Nanobody swaps against Bacillus Hfq

Target, the RNA chaperone Hfq from Bacillus: MYYKLDFLLQYLDHKQMPCKFVMQGGKVVKGIVDGRDEYTIYVQTEEQTHCLFKGSIMDIIPAEKLQSK

Starting nanobody, numbered sequentially along the chain: QVQLQESGGGLVQAGGSLRLSCAASGRISSFAQLGWYRQAPGKERELVATIRASGRTNYADSVRGRFTIARDNAKNTVYLQMNSLNPEDTAVYYCNALLVRAAVLERYDYWGQGTQVTVSS

Predicted starting complex, target first:
């Protein structure tokens, strides 16, 4: 089974799709995926770049409905 | 709001080079991504090259190594240098700018009118 989160992150990065990142504890970060590594995602917000740990993300909600392609 | 105007298209012999320019009415440093797309008759518009605010570039496989995208923020212009052209590169080339307003989860694409590139064999 392929690792589906990485495919989603690649797509969101490619599209520069604004997303809500729901964090443990309920905090929401709004931004664009702009890079990632094994354990982290780099998210550009309007204020600054955040380095989010993948293990601390509860949900990723894109601004637009995702396309299959 | 944002207007994009391409220039630099024309007729060129196979093996030749062209440089396309896209002048923007808004500051290009404000866009998340700038790019070039192309559409040949009877085909869908396809990505050619993109450049992000960070400078990170992406190219279609068919043009990698031959085309170079660059931006000049001072001149408010994005460029596509096209080398080693072949007839398959014949298309209308469109400039694209992507504005993202992350705080309100909005994403806007702006398009130019297009410039014709024709490569004769």
């Amino acid at each position: 089974m392929y690792y589906k989160l990485d495919f989603l992150l690649q797509y969101l990065d490619h599209k520069q799709m604004p997303c809500k990142f729901v964090m443990q504890g309920g905090k929401v970060v709004k931004g664009i995926v702009d890079g990632r590594d094994e354990y982290t995602i780099y998210v550009q917000t309007e204020e600054q770049t955040h380095c989010l740990f993948k293990g601390s993300i509860m949900d990723i909600i894109p601004a637009e409905k995702l396309q299959s392609k | 709001q944002v207007q994009l105007q391409e220039s630099g298209g024309g007729l060129v012999q196979a093996g030749g080079s062209l440089r396309l320019s896209c002048a923007a009415s808004g500051r290009i440093s404000s866009f998340a991504q700038l790019g070039w797309y192309r559409q040949a008759p009877g085909k869908e518009r396809e990505l050619v090259a993109t450049i992000r605010a960070s400078g990170r570039t992406n190219y279609a496989d068919s043009v990698r190594g031959r085309f170079t995208i660059a931006r000049d923020n001072a001149k408010n212009t994005v460029y596509l240098q096209m080398n080693s052209l072949n007839p398959e590169d014949t298309a209308v080339y469109y400039c694209n700018a992507l504005l993202v307003r992350a705080a309100v989860l909005e994403r806007y694409d702006y398009w130019g009118q297009g410039t014709q590139v024709t490569v004769s064999s």

Every structure and outcome here reflects a computer prediction of the interface, not a laboratory measurement.

Design 1. What happens when the starting nanobody, the first parent, has alanine 53 swapped to serine and leucine 98 to lysine? Result: Predicted affinity falls, so the parent is kept. In the binder's CDR3 loop, Leu98 rests against target Gln16, which lysine only grazes. Ser53 in CDR2 merely brushes target Gln44. A new salt bridge between binder Arg107 and target Glu64 apparently does not compensate.

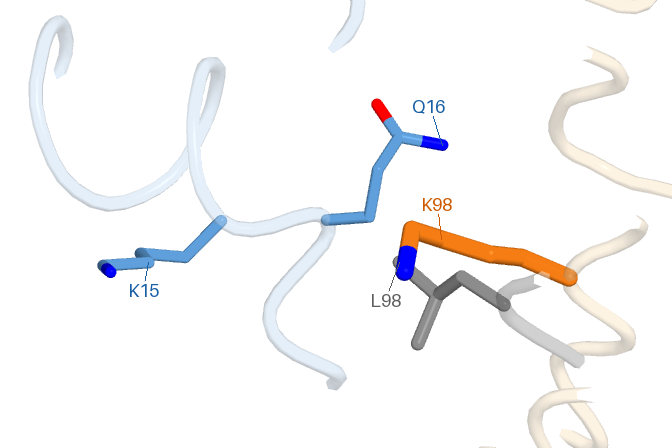
Binder leucine 98 to lysine, with the old side chain gray, the new one orange, and target Lys15 and Gln16 blue. Dashes in these pictures mark polar contacts in a single prediction; the text goes by what most predictions agree on, which may be fewer bonds.

Design 2. How does the binder respond to arginine 56 to lysine with alanine 103 to valine? Result: The pair lowers predicted affinity. In the parent, Arg56 forms salt bridges with target Asp13 and Asp34, and Ala103 makes a backbone hydrogen bond to target Glu46. The variant cannot be placed reliably, so either swap could be responsible.

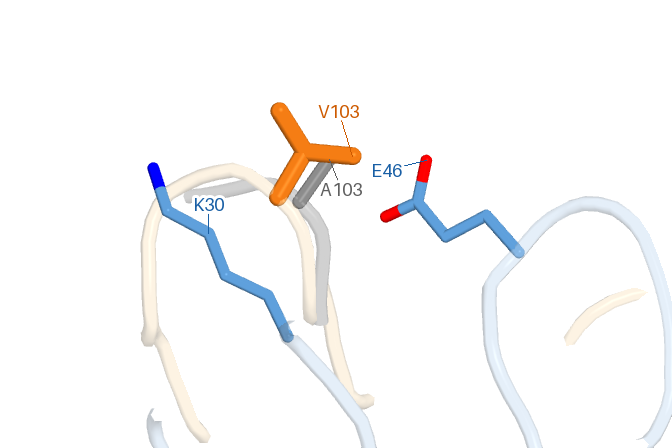
Binder alanine 103 to valine, beside target Lys30 and Glu46.

Design 3. What about glutamine 33 to phenylalanine and arginine 107 to lysine? Result: Predicted affinity falls sharply. Binder Gln33 has little contact to lose, whereas Arg107 hydrogen-bonds to the backbone of target Lys15 and lies against Met17 and Pro18. Lysine keeps the charge but lacks arginine's broad, flat tip, which may matter, although the new pose is uncertain.

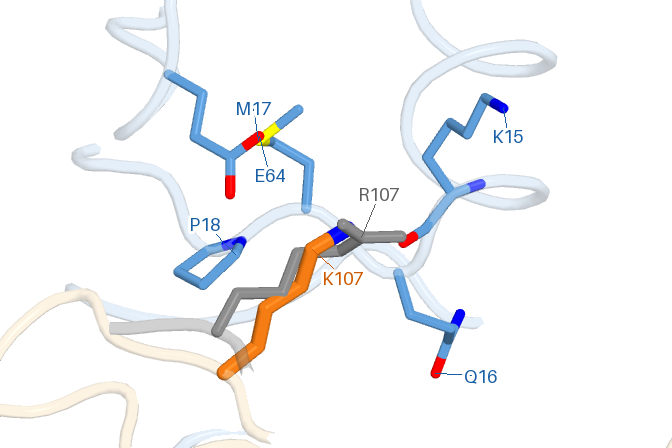
Binder arginine 107 to lysine, near target Lys15, Met17, Pro18 and Glu64.

Design 4. What follows from arginine 52 to glutamate, arginine 56 to histidine and arginine 101 to tyrosine? Result: There is a large fall in predicted affinity, and no dependable pose. Binder Arg52 and Arg56 both pair with target Asp13 and Asp34, while Arg101 only skims target Glu46. Removing positive charge and presenting glutamate to this acidic patch plausibly turns attraction into repulsion.

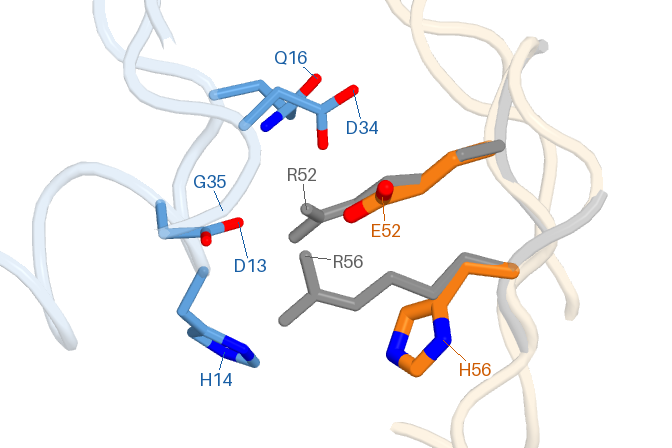
Binder arginine 52 to glutamate and arginine 56 to histidine, overlaid on the parent's pose near target Asp13 and Asp34.

Design 5. How do arginine 52 to tyrosine, serine 54 to lysine and leucine 98 to phenylalanine fare? Result: Predicted affinity falls far below the parent's. Tyrosine cannot reproduce the salt bridges from binder Arg52 to target Asp13 and Asp34, and phenylalanine adds bulk beside target Gln16. The placement is too doubtful to show whether binder Lys54 reaches the acidic patch.

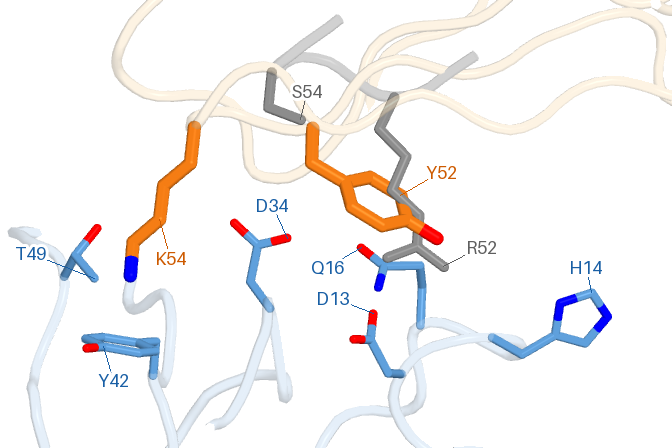
Binder arginine 52 to tyrosine and serine 54 to lysine, with target Asp13, Gln16 and Asp34.

Design 6. What comes of phenylalanine 31 to leucine, leucine 98 to lysine and alanine 102 to isoleucine? Result: Predicted affinity rises, and this design becomes the parent. Binder Ala102 meets only target Gly31 and Glu46, but the larger, branched isoleucine also covers Lys30, Ile32 and Thr45. Binder Leu31 makes no lasting contact, and Lys98 lies against target Gln16. The bridge from binder Arg107 to target Glu64 appears, as it does in design 1, so the wider packing is the likelier benefit, though no swap is isolated.

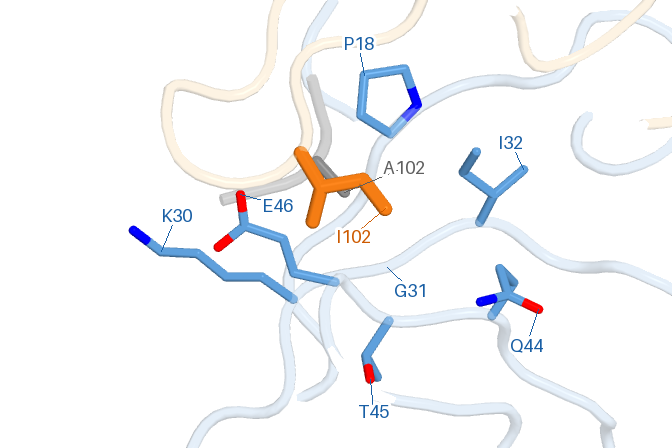
Binder alanine 102 to isoleucine, among target Lys30, Gly31, Ile32, Thr45 and Glu46.

Design 7. What is the effect of arginine 56 to asparagine with valine 100 to phenylalanine? Result: Predicted affinity drops steeply, and the pose is unresolved. Neutral asparagine cannot form salt bridges with target Asp13 and Asp34. Binder Val100 nestles against target Pro18 and Ile32, where a ring may be too large.

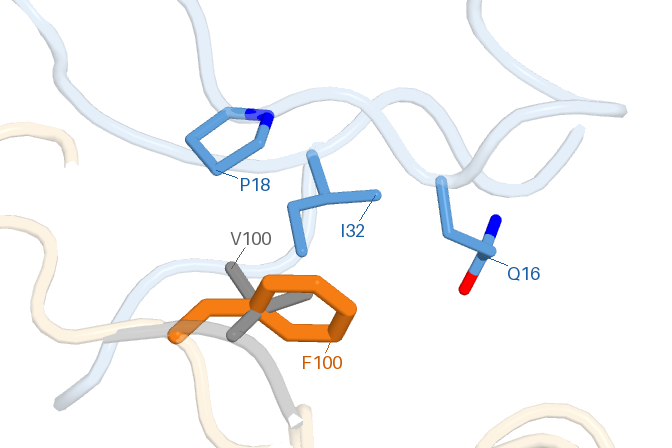
Binder valine 100 to phenylalanine, by target Gln16, Pro18 and Ile32.

Design 8. Where do lysine 98 to leucine, isoleucine 102 to tyrosine and arginine 107 to tyrosine lead? Result: They bring a large fall in predicted affinity. No trustworthy pose emerges, but binder Tyr107 cannot keep the salt bridge to target Glu64, and Tyr102 may fit poorly where isoleucine spans target Lys30 to Ile32.

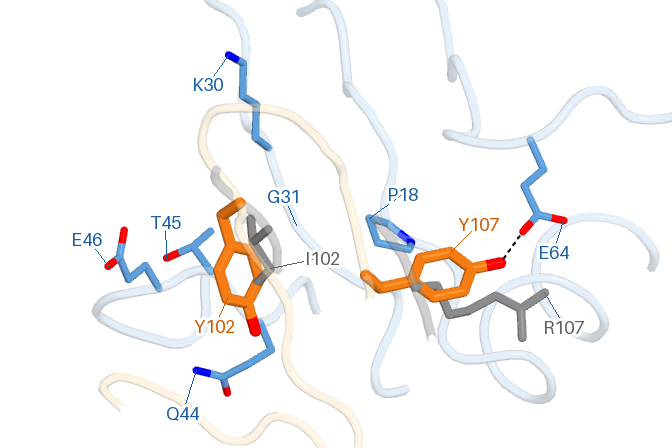
Binder isoleucine 102 to tyrosine and arginine 107 to tyrosine, with target Pro18, Gly31, Glu46 and Glu64.

Design 9. What do leucine 34 to valine and arginine 52 to asparagine do? Result: Predicted affinity rises, and both swaps are carried forward. Binder Asn52 gives up arginine's salt bridges to target Asp13 and Asp34, and binder Val34 has no stable target contact. However, binder Ser54 now hydrogen-bonds to target Asp34, Ala32 meets target Gln16, and Lys98 reaches target Lys15. A small residue at 52 may let its neighbours settle closer, though Val34 could also act indirectly.

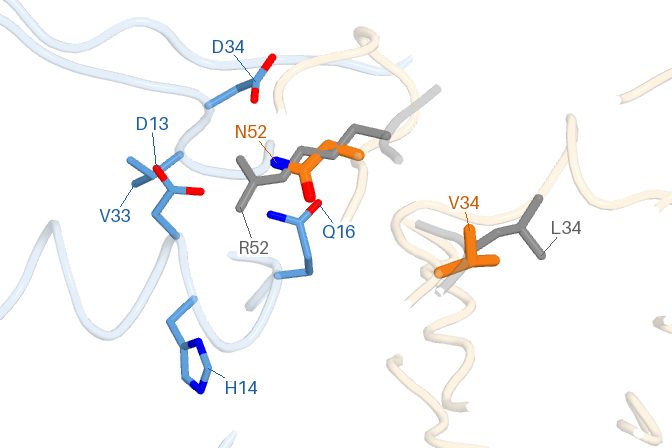
Binder arginine 52 to asparagine and leucine 34 to valine, with target Asp13, Gln16 and Asp34.

Design 10. What if the swaps are asparagine 52 to arginine, lysine 98 to leucine, leucine 99 to arginine and isoleucine 102 to alanine? Result: Predicted affinity falls heavily. Binder Arg52 regains its salt bridges, but Ala102 covers less surface, Leu98 lets go of target Lys15, and binder Ala32, Gln33 and Val100 lose their packing against target Gln16. Binder Arg99 finds no steady partner. Close packing seems to outweigh the recovered bridges.

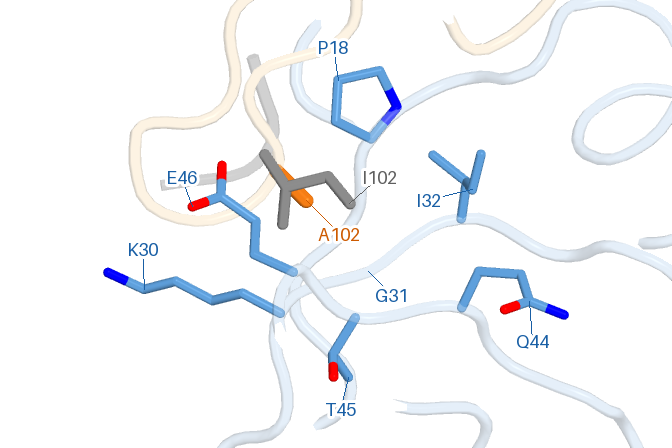
Binder isoleucine 102 to alanine, near target Lys30, Gly31, Ile32 and Glu46.

Design 11. How about asparagine 52 to tyrosine, lysine 98 to glutamate and isoleucine 102 to aspartate? Result: A steep fall in predicted affinity follows, with no reliable docking. Aspartate replaces a well-packed hydrophobic side chain with negative charge near target Glu46. That probably hurts, though the other swaps may share the blame.

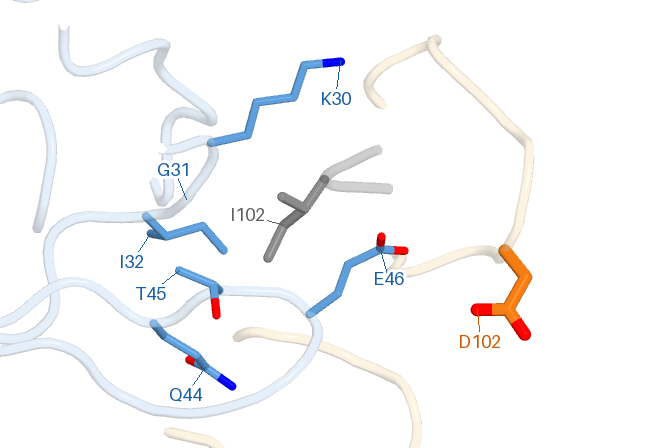
Binder isoleucine 102 to aspartate, overlaid on the parent's pose beside target Lys30, Ile32 and Glu46.

Design 12. What happens with alanine 53 to methionine, leucine 105 to aspartate and glutamate 106 to leucine? Result: Predicted affinity falls a long way. Of these binder residues, only Leu105 is substantially engaged, lying across target Pro18, Lys20 and Lys30. The new pose is doubtful, but the proline ring and the lysines' hydrocarbon stems may prefer a nonpolar partner.

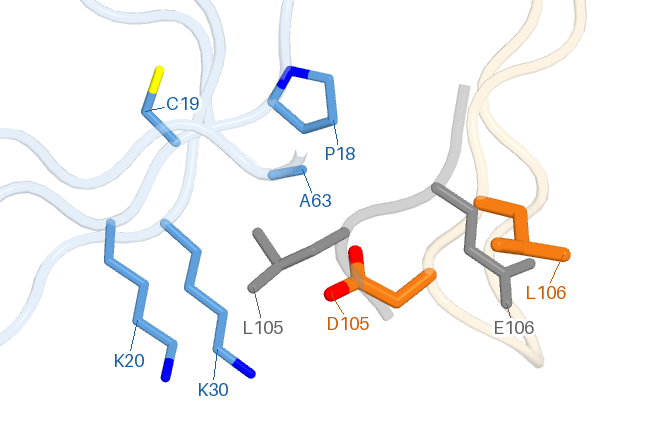
Binder leucine 105 to aspartate and glutamate 106 to leucine, overlaid on the parent's pose near target Pro18, Lys20 and Lys30.

Design 13. What follows from serine 54 to arginine, threonine 57 to isoleucine, leucine 99 to glutamate and aspartate 109 to glutamate? Result: A rise in predicted affinity makes this the new parent. Where binder Ser54 hydrogen-bonds to target Asp34, the longer, charged arginine forms a salt bridge and also hydrogen-bonds to target Gln44 and Thr49. Binder Tyr37, in the framework, gains contact with target His14. The other swapped residues make no steady target contact, so Arg54 is the most visible explanation, though an unproven one.

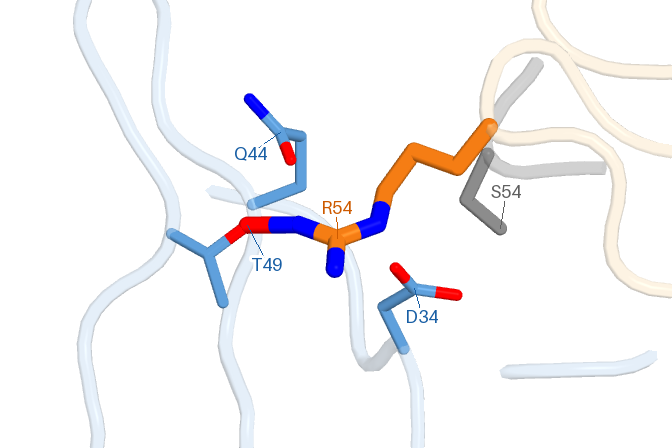
Binder serine 54 to arginine, with target Asp34, Gln44 and Thr49.

Design 14. How do alanine 32 to glycine, arginine 56 to lysine, isoleucine 102 to arginine and arginine 107 to leucine fare together? Result: Predicted affinity falls sharply. The swaps alter the binder's partners for target Gln16, Asp13, Asp34, Ile32 and Glu64 at once. Without a credible pose, their effects cannot be separated.

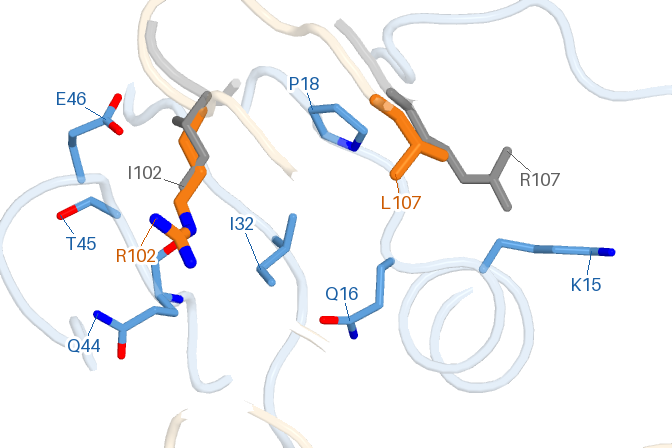
Binder isoleucine 102 to arginine and arginine 107 to leucine, with target Lys15, Pro18, Ile32 and Glu46.

Design 15. What comes of asparagine 52 to arginine, arginine 54 to serine, lysine 98 to leucine and isoleucine 102 to alanine? Result: Restoring these starting residues lowers predicted affinity. Binder Arg52 again bridges to the acidic patch, but Ser54 does not reach target Gln44 or Thr49, and Ala102 loses isoleucine's packing. Binder Ala32 and Gln33 also disengage from target Gln16, echoing design 10.

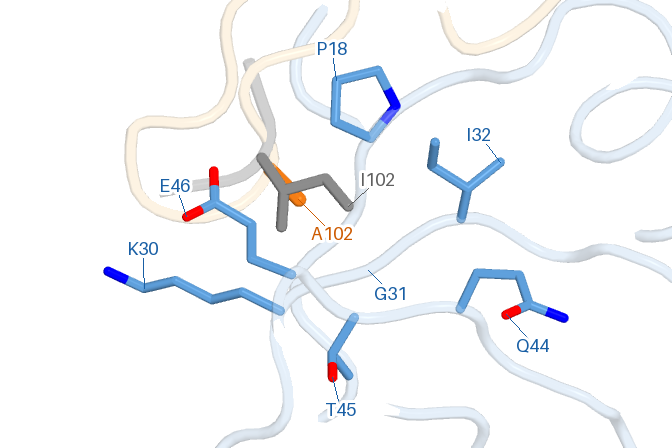
Binder isoleucine 102 to alanine, beside target Gly31, Ile32, Thr45 and Glu46.

Design 16. What is the effect of isoleucine 102 to tyrosine with leucine 105 to phenylalanine? Result: Predicted affinity falls. Binder Phe105 adds contact with target Cys19 and Ala63, and Tyr102 hydrogen-bonds to the backbone of target Gln44. Yet Tyr102 leaves target Lys30, Gly31 and Ile32, and binder Ala103 loses its backbone hydrogen bond to target Lys30. Holding that strand appears to matter more than the new contacts.

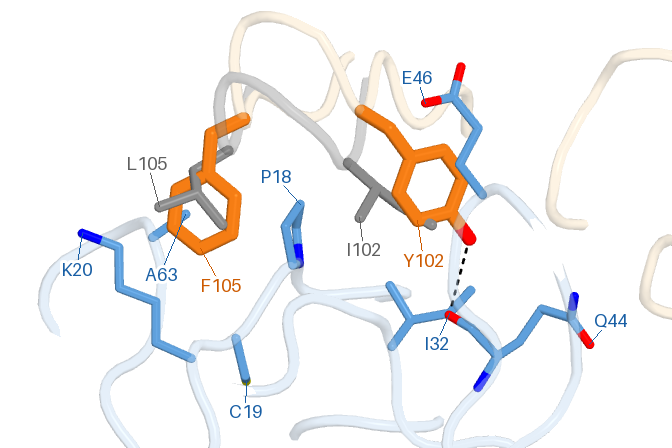
Binder leucine 105 to phenylalanine and isoleucine 102 to tyrosine, among target Pro18, Cys19, Ile32, Gln44 and Ala63.

Design 17. Where do arginine 56 to histidine, valine 100 to tyrosine and isoleucine 102 to aspartate lead? Result: The fall in predicted affinity is large, and the binder's position is uncertain. Possible causes include lost charge pairing with target Asp13 and Asp34, crowding at Pro18, and repulsion from Glu46.

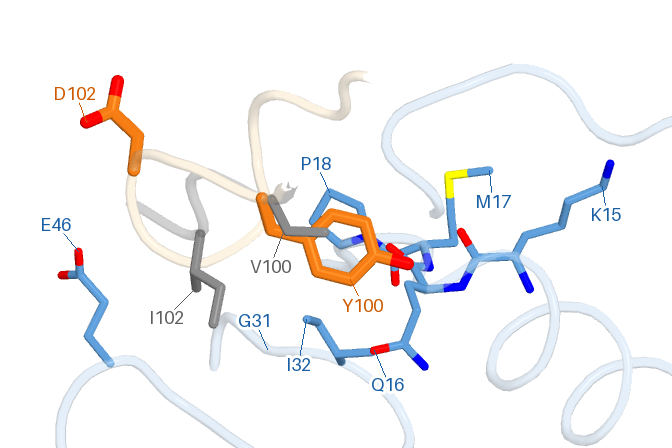
Binder valine 100 to tyrosine and isoleucine 102 to aspartate, overlaid on the parent's pose near target Pro18, Ile32 and Glu46.

Design 18. What do glutamine 33 to tyrosine and arginine 56 to phenylalanine do? Result: Predicted affinity drops steeply. Binder Tyr33 leans on target Gln16, as glutamine does. Phe56, however, forfeits the salt bridges to target Asp13 and Asp34, and binder Arg54 loses its hydrogen bond to target Gln44. This points to position 56 as the likelier cause.

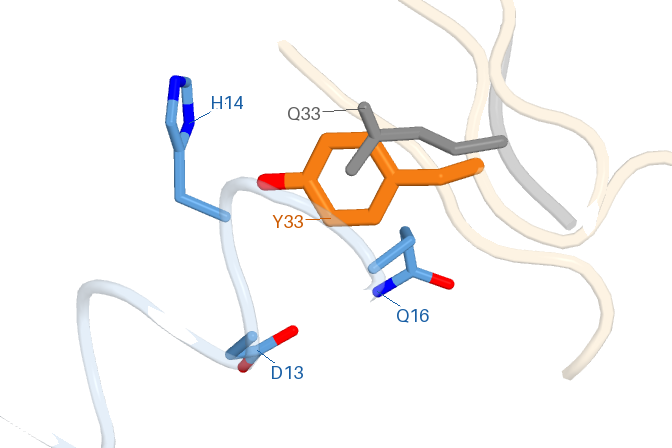
Binder glutamine 33 to tyrosine, with target Asp13, His14 and Gln16.

The best overall is design 13, which carries the swaps of designs 6 and 9 as well as its own. Its interface is confidently modelled, and its predicted affinity is far above the starting nanobody's.

Final sequence: QVQLQESGGGLVQAGGSLRLSCAASGRISSLAQVGWYRQAPGKERELVATINARGRINYADSVRGRFTIARDNAKNTVYLQMNSLNPEDTAVYYCNAKEVRIAVLERYEYWGQGTQVTVSS

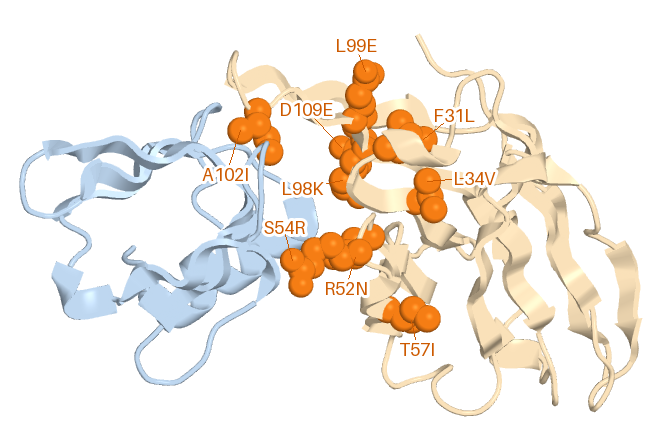
The whole final complex, with the target pale blue, the binder pale orange, and side chains that differ from the start as orange spheres.

What does this target want from a binder? In CDR2, the predictions favor arginine at 56, facing target Asp13 and Asp34, and arginine at 54, reaching target Asp34, Gln44 and Thr49, with a smaller asparagine at 52. In CDR3, they favor branched hydrophobic side chains, Val100, Ile102 and Leu105, over target Pro18 and the strand from Lys30 to Ile32. Binder Arg107 links the backbone of target Lys15 to Glu64. Binder Ala32, Gln33 and Lys98 gather around target Gln16, while framework Tyr37 and Leu47 meet target His14.

The predictions disfavor replacing binder Arg56 or Arg107, even with lysine, putting aromatic rings at 100 or 102, placing aspartate at 102 or 105, and shrinking 102 to alanine. Because every design combines swaps, each of these preferences is an inference.